Researcher: A single tyrosine stands out among the methionines, leucines and charged residues of one patch on SdhE, an FAD assembly factor from Sphingobium. That protein is our target, and the binder is a nanobody.

The target sequence: MDQDQRLKRLEFRAWHRGTREADYLMGGFFDAHAPRWGEAEIAWFERLLEEDDVDIMAWAMDMQPVPQAFDGPLMQAMQVLDYVPLPGSPESRKH

The starting nanobody: QVQLQESGGGLVQPGGSLRLSCAASGSTFGIIEMGWYRQAPGKQRELVAAILRKGPTDYADSVKGRFTISRDNAKNTVYLQMNSLKPEDTAVYYCTAFNLLGLVEYWGQGTQVTVSS

Co-folded model of the target and the binder:
């Protein structure tokens, strides 16, 4: 599967987690960051999305320690949460 | 439950400065955004400044360049440095805290800021 096909699959998986919170966190992160990804970042996110959403959300929201397997620059970027609709965020204010 | 305690309001002359503080206590785990709203008499509450846990900020256009929001995560405290104050900044300032997506909201009781000659 080439990278373009993998990215399309990742976009679908990230936006269809089954709750609004998980969709905006994982899908929003994908939309904001994936245009700059190469192989390592794509593979990291493919592995992340195999984990349970409860665990992913807890790591991204800094509510549980991040496993060594996912610790790094992408998790740090995910933890910023500036891509999620919040009352004071640019995304909330666009509408 | 989360409690927000504001301090630092008061009376100041035009061109002066004030620093507001807001300490969050209680079950603060899960709060993603803290910030400040203000309400002048006869007007709607409006966003002044917001800050995320990791640092990104947003400001109302009317205060950009004059106000600076900052955050001390170890103390669960947010600050608003207000410089070059104008009479139109006169309002009750409310500290705010929100969880992911803003589904849970916490508001302080407010602190009065009055900018007058």

Modeller: Every structure and change in binding here is a computed prediction, unconfirmed by measurement. Numbering runs sequentially along each chain and follows no antibody scheme. Each round swaps binder residues in the parent sequence, the best design so far. The starting nanobody has no reliable placement on the target.

Researcher: Would glycine in place of Ile32 in CDR1, with tryptophan in place of Tyr59 in CDR2, strengthen the grip?

Modeller: No, the predicted grip weakens, so the parent stays. Neither version settles into a dependable pose, leaving no contacts to explain why.

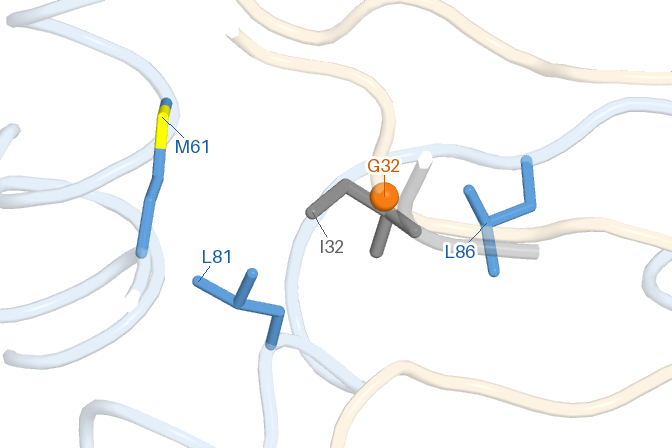
Glycine in place of Ile32 with target Met61, Leu81 and Leu86; close-ups show old side chains in gray, new ones in orange and target residues in blue. Here and below, any dashes link polar atoms that lie close in one sampled model; some don't hold up in repeat predictions, and the text doesn't count them.

Researcher: Does methionine in place of Arg53, with arginine in place of Tyr59, both in CDR2, tighten or loosen the modelled complex?

Modeller: It loosens the modelled complex, and both are dropped. A positive charge moves along the loop, but placement remains too uncertain to offer a reason.

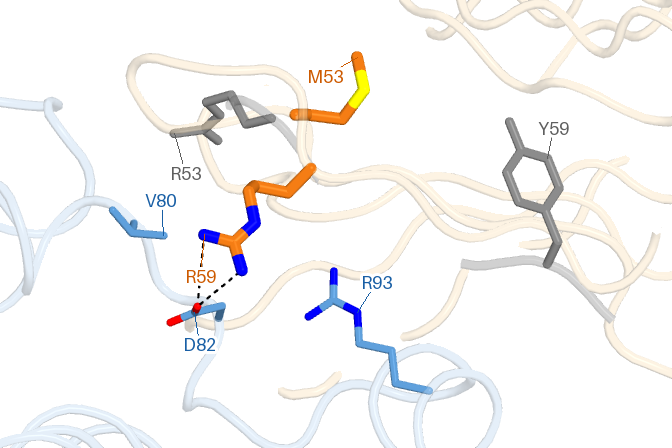
Methionine in place of Arg53 and arginine in place of Tyr59, with target Val80, Asp82 and Arg93, the old binder overlaid on the new pose.

Researcher: Say what methionine in place of Leu52 in CDR2, with tyrosine in place of Leu101 in CDR3, does to the interaction.

Modeller: It loosens the predicted interaction. With no trustworthy pose before or after, neither swap can be singled out, and both leucines stay.

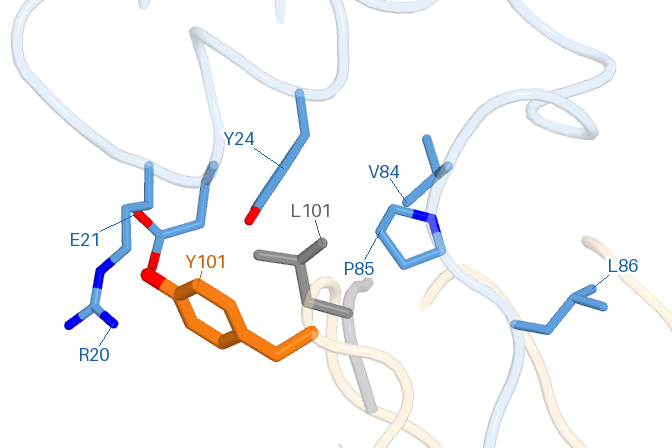
Tyrosine in place of Leu101, with target Arg20, Glu21, Tyr24 and Leu86.

Researcher: Would glutamine in place of Phe29, in CDR1, strengthen the hold?

Modeller: No, predicted binding stays roughly where it was. Trading the ring for a polar amide leaves the pose unresolved, and the parent is retained.

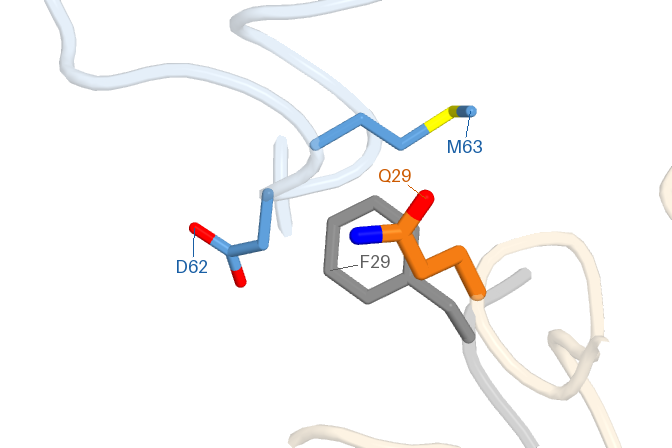
Glutamine in place of Phe29, with target Asp62 and Met63.

Researcher: Does tyrosine in place of Lys54, in CDR2, tighten or loosen the computed complex?

Modeller: The computed complex loosens, so lysine stays. The swap removes a positive charge, but no reliable contacts show whether that is the cause.

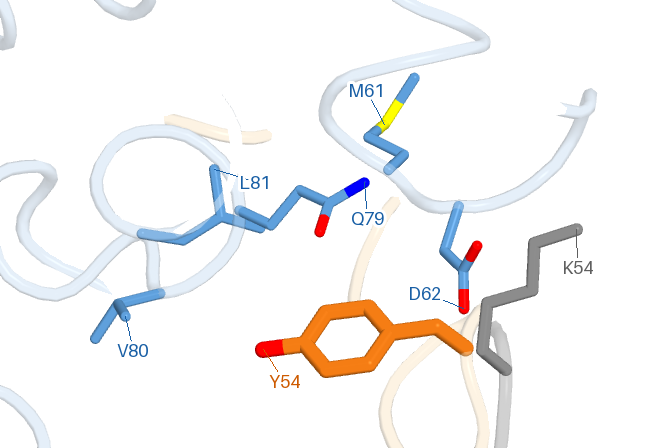
Tyrosine in place of Lys54, with target Met61, Asp62, Gln79 and Val80, the old binder overlaid on the new pose.

Researcher: What do tyrosine in place of Phe98 and phenylalanine in place of Leu100, both in CDR3, do to the interaction?

Modeller: They tighten the predicted interaction greatly, and this becomes the parent sequence. A well-defined pose appears. Binder Phe100 nestles against target Glu21, Tyr24, Leu25, Met57, Met61 and Val84, while binder Tyr98 lies against target Leu86 and Pro87. A broad ring plausibly suits that mostly nonpolar cluster, though the two swaps arrive together and neither can take the credit alone.

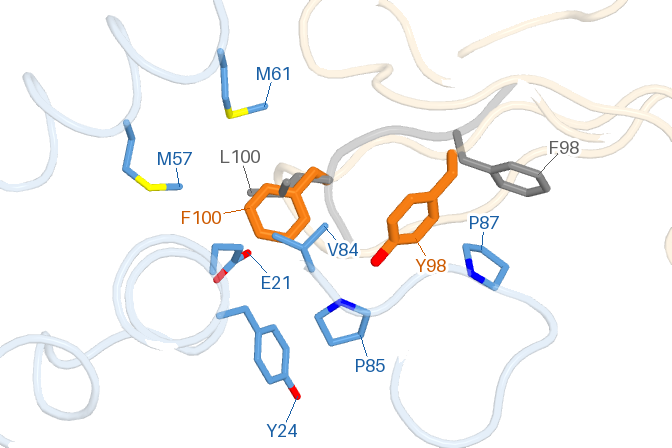
Tyrosine in place of Phe98 and phenylalanine in place of Leu100, with target Tyr24, Met57, Met61, Val84 and Pro87.

Researcher: Would aspartate in place of Glu33, in CDR1, strengthen the grip?

Modeller: No, the predicted grip is far weaker, and glutamate stays. It rests against target Leu86, forms a salt bridge with target Arg93 and hydrogen-bonds to target His95. With aspartate the pose becomes uncertain. The charge is the same but the chain is one carbon shorter, so reach probably matters.

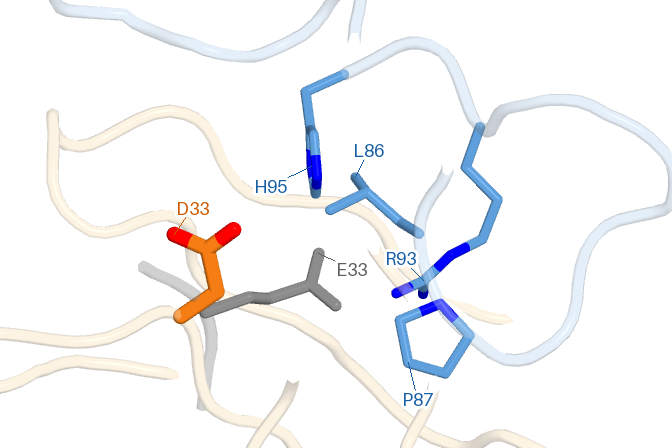
Aspartate in place of Glu33, overlaid on the earlier pose, with target Leu86, Arg93 and His95.

Researcher: In the model, do glutamate in place of Phe100 and arginine in place of Leu101 tighten or loosen the complex?

Modeller: They loosen the modelled complex sharply and are discarded. In the parent, Phe100 occupies the nonpolar cluster and Leu101 touches target Met61 and Met63; the variant has no clear pose. Burying charges against such surfaces is probably costly, though the blame can't be divided.

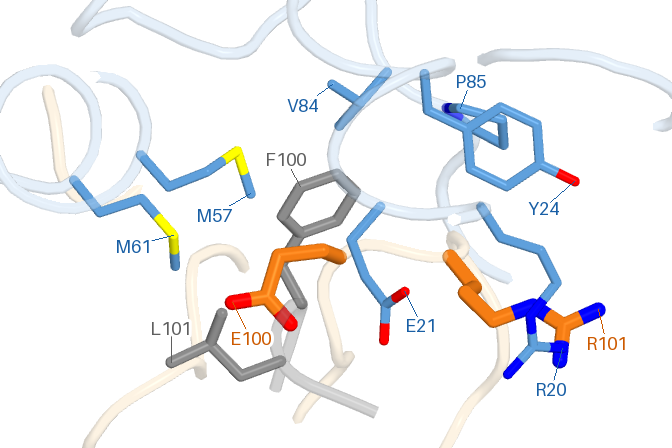
Glutamate in place of Phe100 and arginine in place of Leu101, overlaid on the earlier pose, with target Glu21, Tyr24, Met57 and Met61.

Researcher: Say what alanine in place of Leu52, with glycine in place of Phe100, does.

Modeller: It loosens the predicted interaction a great deal, so the parent stands. Leu52 lies against target Asp82, Leu86 and His95, and Phe100 against the cluster around target Tyr24. Trimming both probably removes too much contact surface, and the binder loses its defined position.

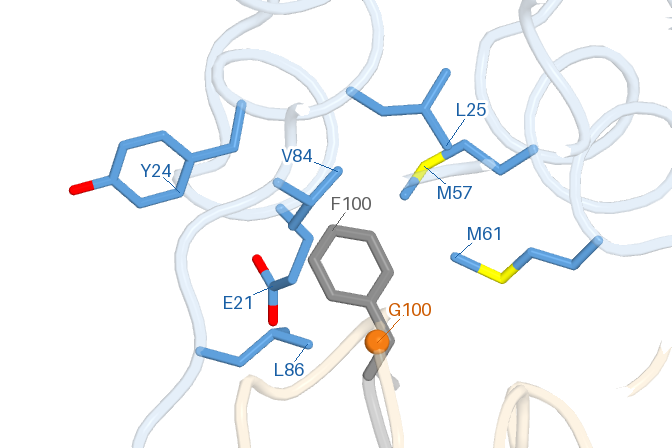
Glycine in place of Phe100, with target Tyr24, Leu25, Met57, Met61 and Val84.

Researcher: Would alanine in place of Ile32, with histidine in place of Gly102 in CDR3, strengthen binding?

Modeller: No, predicted binding falls steeply, and neither is kept. Ile32 touches target Leu81, and the backbone of Gly102 hydrogen-bonds to target Glu21. The variant can't be placed reliably. Lost nonpolar contact at one position or crowding at the other could be responsible.

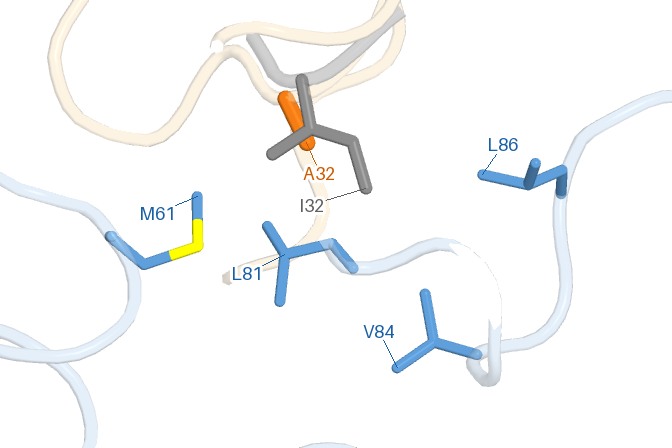
Alanine in place of Ile32, with target Met61, Leu81, Val84 and Leu86.

Researcher: Do glutamate in place of Asp58 in CDR2 and isoleucine in place of Leu101 tighten or loosen the modelled complex?

Modeller: Neither; the modelled complex is about as strong, and the parent stays. Position 58 loses its salt bridge to target Arg93, which binder Leu47 also stops touching. Ile101 keeps target Met61 but loses Met63. Those particular contacts seem dispensable, unless the two swaps offset each other.

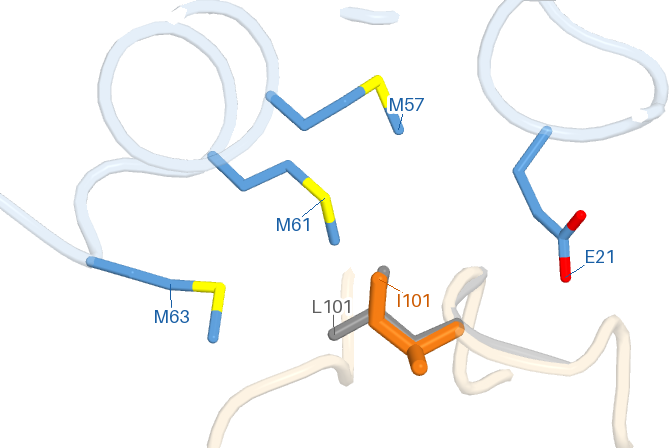
Isoleucine in place of Leu101, with target Glu21, Met57, Met61 and Met63.

Researcher: What does aspartate in place of Leu101 do to the interaction?

Modeller: It loosens the predicted interaction, so leucine remains. Contact with the two target methionines gives way to a negative charge near target Glu21, where repulsion is likely. Binder Phe29 also loses target Met63, and binder Leu47 loses target Arg93.

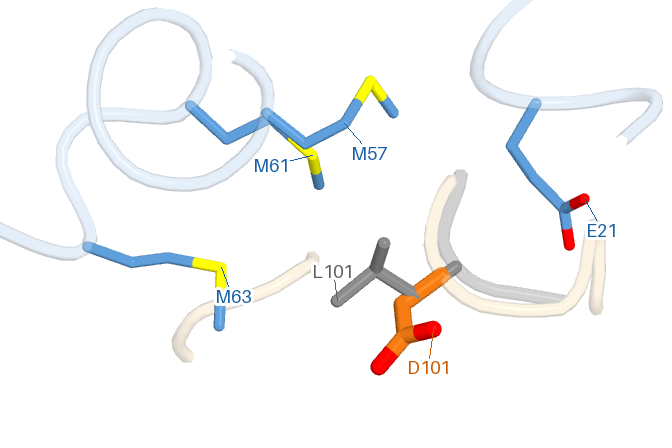
Aspartate in place of Leu101, with target Glu21, Met57, Met61 and Met63.

Researcher: Would asparagine in place of Phe100 strengthen the grip?

Modeller: No, the predicted grip weakens drastically, and the ring stays. This swap alone is enough to unsettle the pose. A small polar amide presumably can't replace the ring against target Tyr24, Leu25, Met57 and Met61, which also fits the pairs containing glutamate or glycine here.

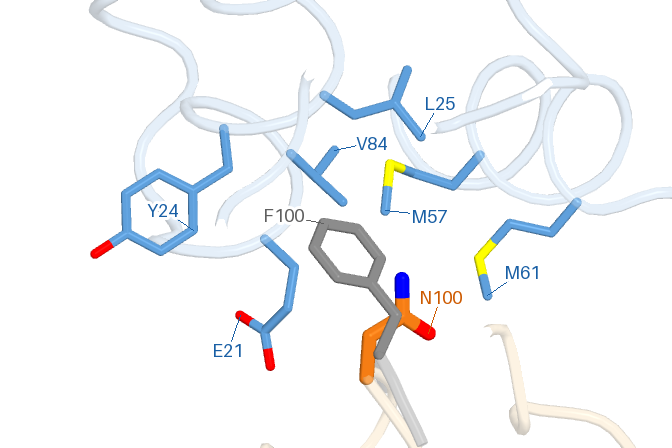
Asparagine in place of Phe100, overlaid on the earlier pose, with target Tyr24, Leu25, Met57 and Met61.

Researcher: Does methionine in place of Gly30, in CDR1, tighten or loosen the computed complex?

Modeller: The computed complex is much looser, and glycine is retained. Gly30 only grazes target Met61, yet methionine leaves the pose in doubt. So slight a contact doesn't explain that; perhaps space is tight, or the loop needs glycine's backbone freedom.

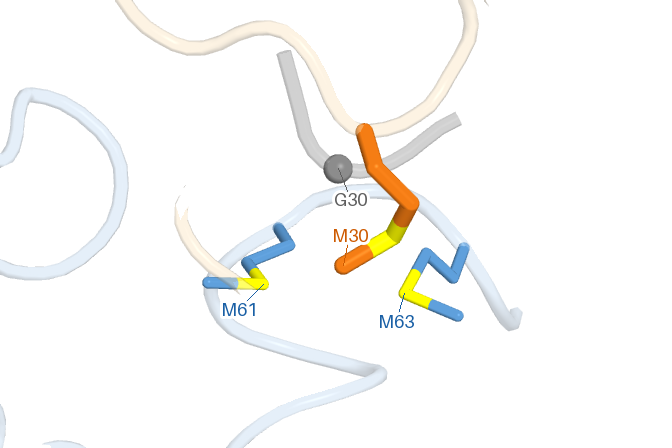
Methionine in place of Gly30, with target Met61 and Met63.

Researcher: Say what phenylalanine in place of both Ile32 and Leu52 does.

Modeller: It loosens the predicted interaction severely, and both are dropped. The original side chains meet target Leu81, Asp82, Leu86 and His95, whereas the variant finds no dependable position. Pairs that shrink either residue also fare poorly, suggesting that shape matters as well as greasiness, though neither position is changed alone.

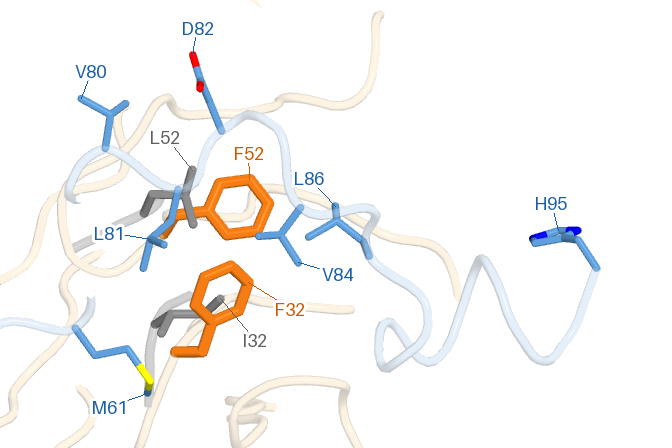
Phenylalanine in place of Ile32 and Leu52, with target Leu81, Asp82, Leu86 and His95.

Researcher: Would serine in place of Phe29 strengthen the hold?

Modeller: Yes, it strengthens predicted binding, and Ser29 joins the parent sequence. Phenylalanine leans on target Met63, while serine just brushes it, so the contacts don't explain the gain. Together with the neutral glutamine swap in the starting design, it suggests the ring is unnecessary here.

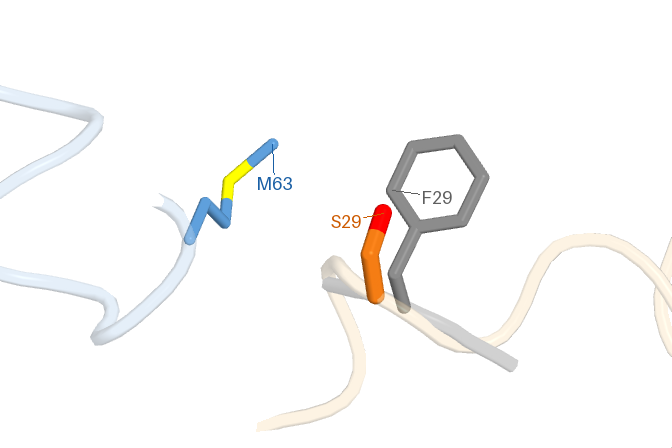
Serine in place of Phe29, with target Met63.

Researcher: In the model, do leucine in place of Arg53 and serine in place of Gly102 tighten or loosen the complex?

Modeller: They tighten the modelled complex, and both enter the parent sequence. Arg53's hydrogen bond to the backbone of target Met61 gives way to leucine resting against that residue, which binder Ile32 now touches too. Ser102 loses glycine's backbone bond to target Glu21 and has no steady contact, and binder Leu103 also loses Glu21. More nonpolar contact around Met61 may outweigh those losses, but neither swap is isolated.

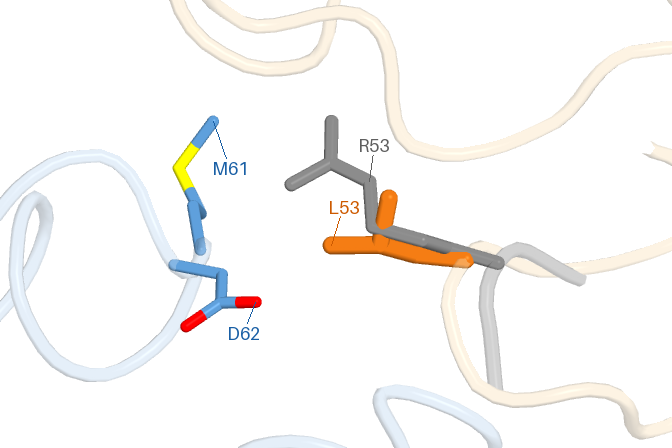
Leucine in place of Arg53, with target Met61 and Asp62.

Researcher: What does isoleucine in place of Tyr98 do to the interaction?

Modeller: It loosens the predicted interaction greatly, so tyrosine stays. Isoleucine still touches target Leu86 and Pro87, but binder Leu52 loses the former and binder Glu105 the latter. A new hydrogen bond from binder Tyr37 to target Arg93 doesn't compensate. Tyrosine may hold this target loop where its neighbours can reach it.

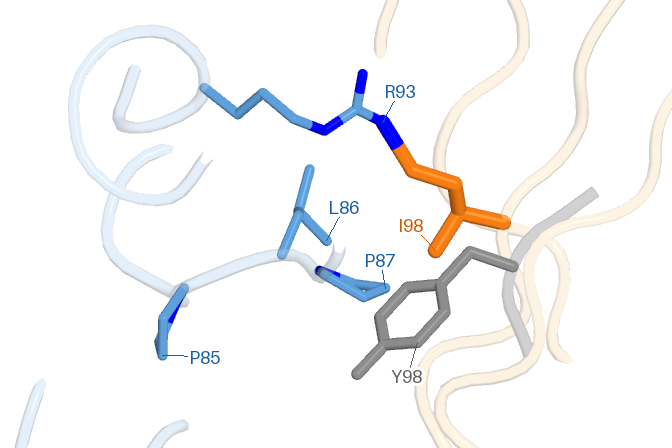
Isoleucine in place of Tyr98, with target Pro85, Leu86, Pro87 and Arg93.

Researcher: Would arginine in place of Tyr98, with isoleucine in place of Glu105 in CDR3, strengthen the grip?

Modeller: No, the predicted grip is far weaker, and the parent is unchanged. Both original residues touch target Pro87, and the variant has no reliable pose. Losing tyrosine probably contributes, given the previous round, but the effect at position 105 can't be separated.

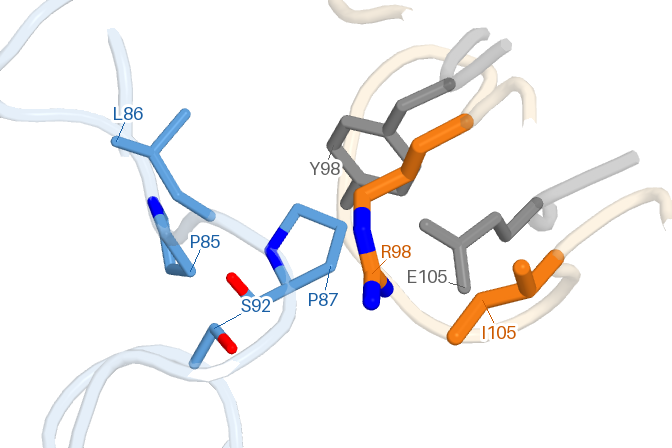
Arginine in place of Tyr98 and isoleucine in place of Glu105, with target Pro85, Leu86, Pro87 and Ser92.

Researcher: Which design comes out best overall?

Modeller: The one carrying Ser29, Leu53, Tyr98, Phe100 and Ser102. It is predicted to bind far better than the start, with a confidently modelled interface.

Its sequence: QVQLQESGGGLVQPGGSLRLSCAASGSTSGIIEMGWYRQAPGKQRELVAAILLKGPTDYADSVKGRFTISRDNAKNTVYLQMNSLKPEDTAVYYCTAYNFLSLVEYWGQGTQVTVSS

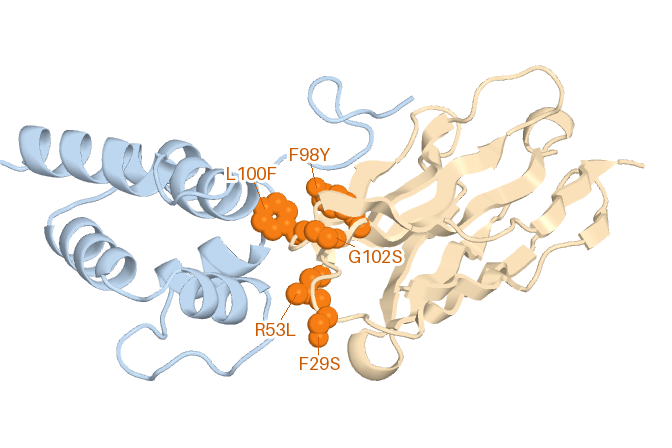
The whole final complex, with the target in pale blue, the binder in pale orange and side chains that differ from the start as orange spheres.

Researcher: So what does this target want from a binder?

Modeller: The predictions favor two aromatic anchors in CDR3: phenylalanine at binder position 100, against the cluster around target Tyr24, Met57 and Met61, and tyrosine at 98, against target Leu86 and Pro87. Around them, they favor medium-sized aliphatic side chains. Binder Ile32, Leu53 and Leu101 surround target Met61, Leu52 meets target Asp82 and Leu86, and Leu103 lies against target Arg20 and Tyr24.

Binder Glu33 touches target Leu86 and appears to need its full length, though its earlier bonds to target Arg93 and His95 are absent from the final model. Binder Lys54 forms a salt bridge with target Asp62. In CDR1, the predictions favor serine at 29 and glycine at 30.

They argue against small or polar residues at binder position 100, giving up tyrosine at 98, a negative charge at 101 near target Glu21, and bulk at 30. Less certainly, because those swaps come in pairs, they discourage shrinking or enlarging the side chains at 32 and 52.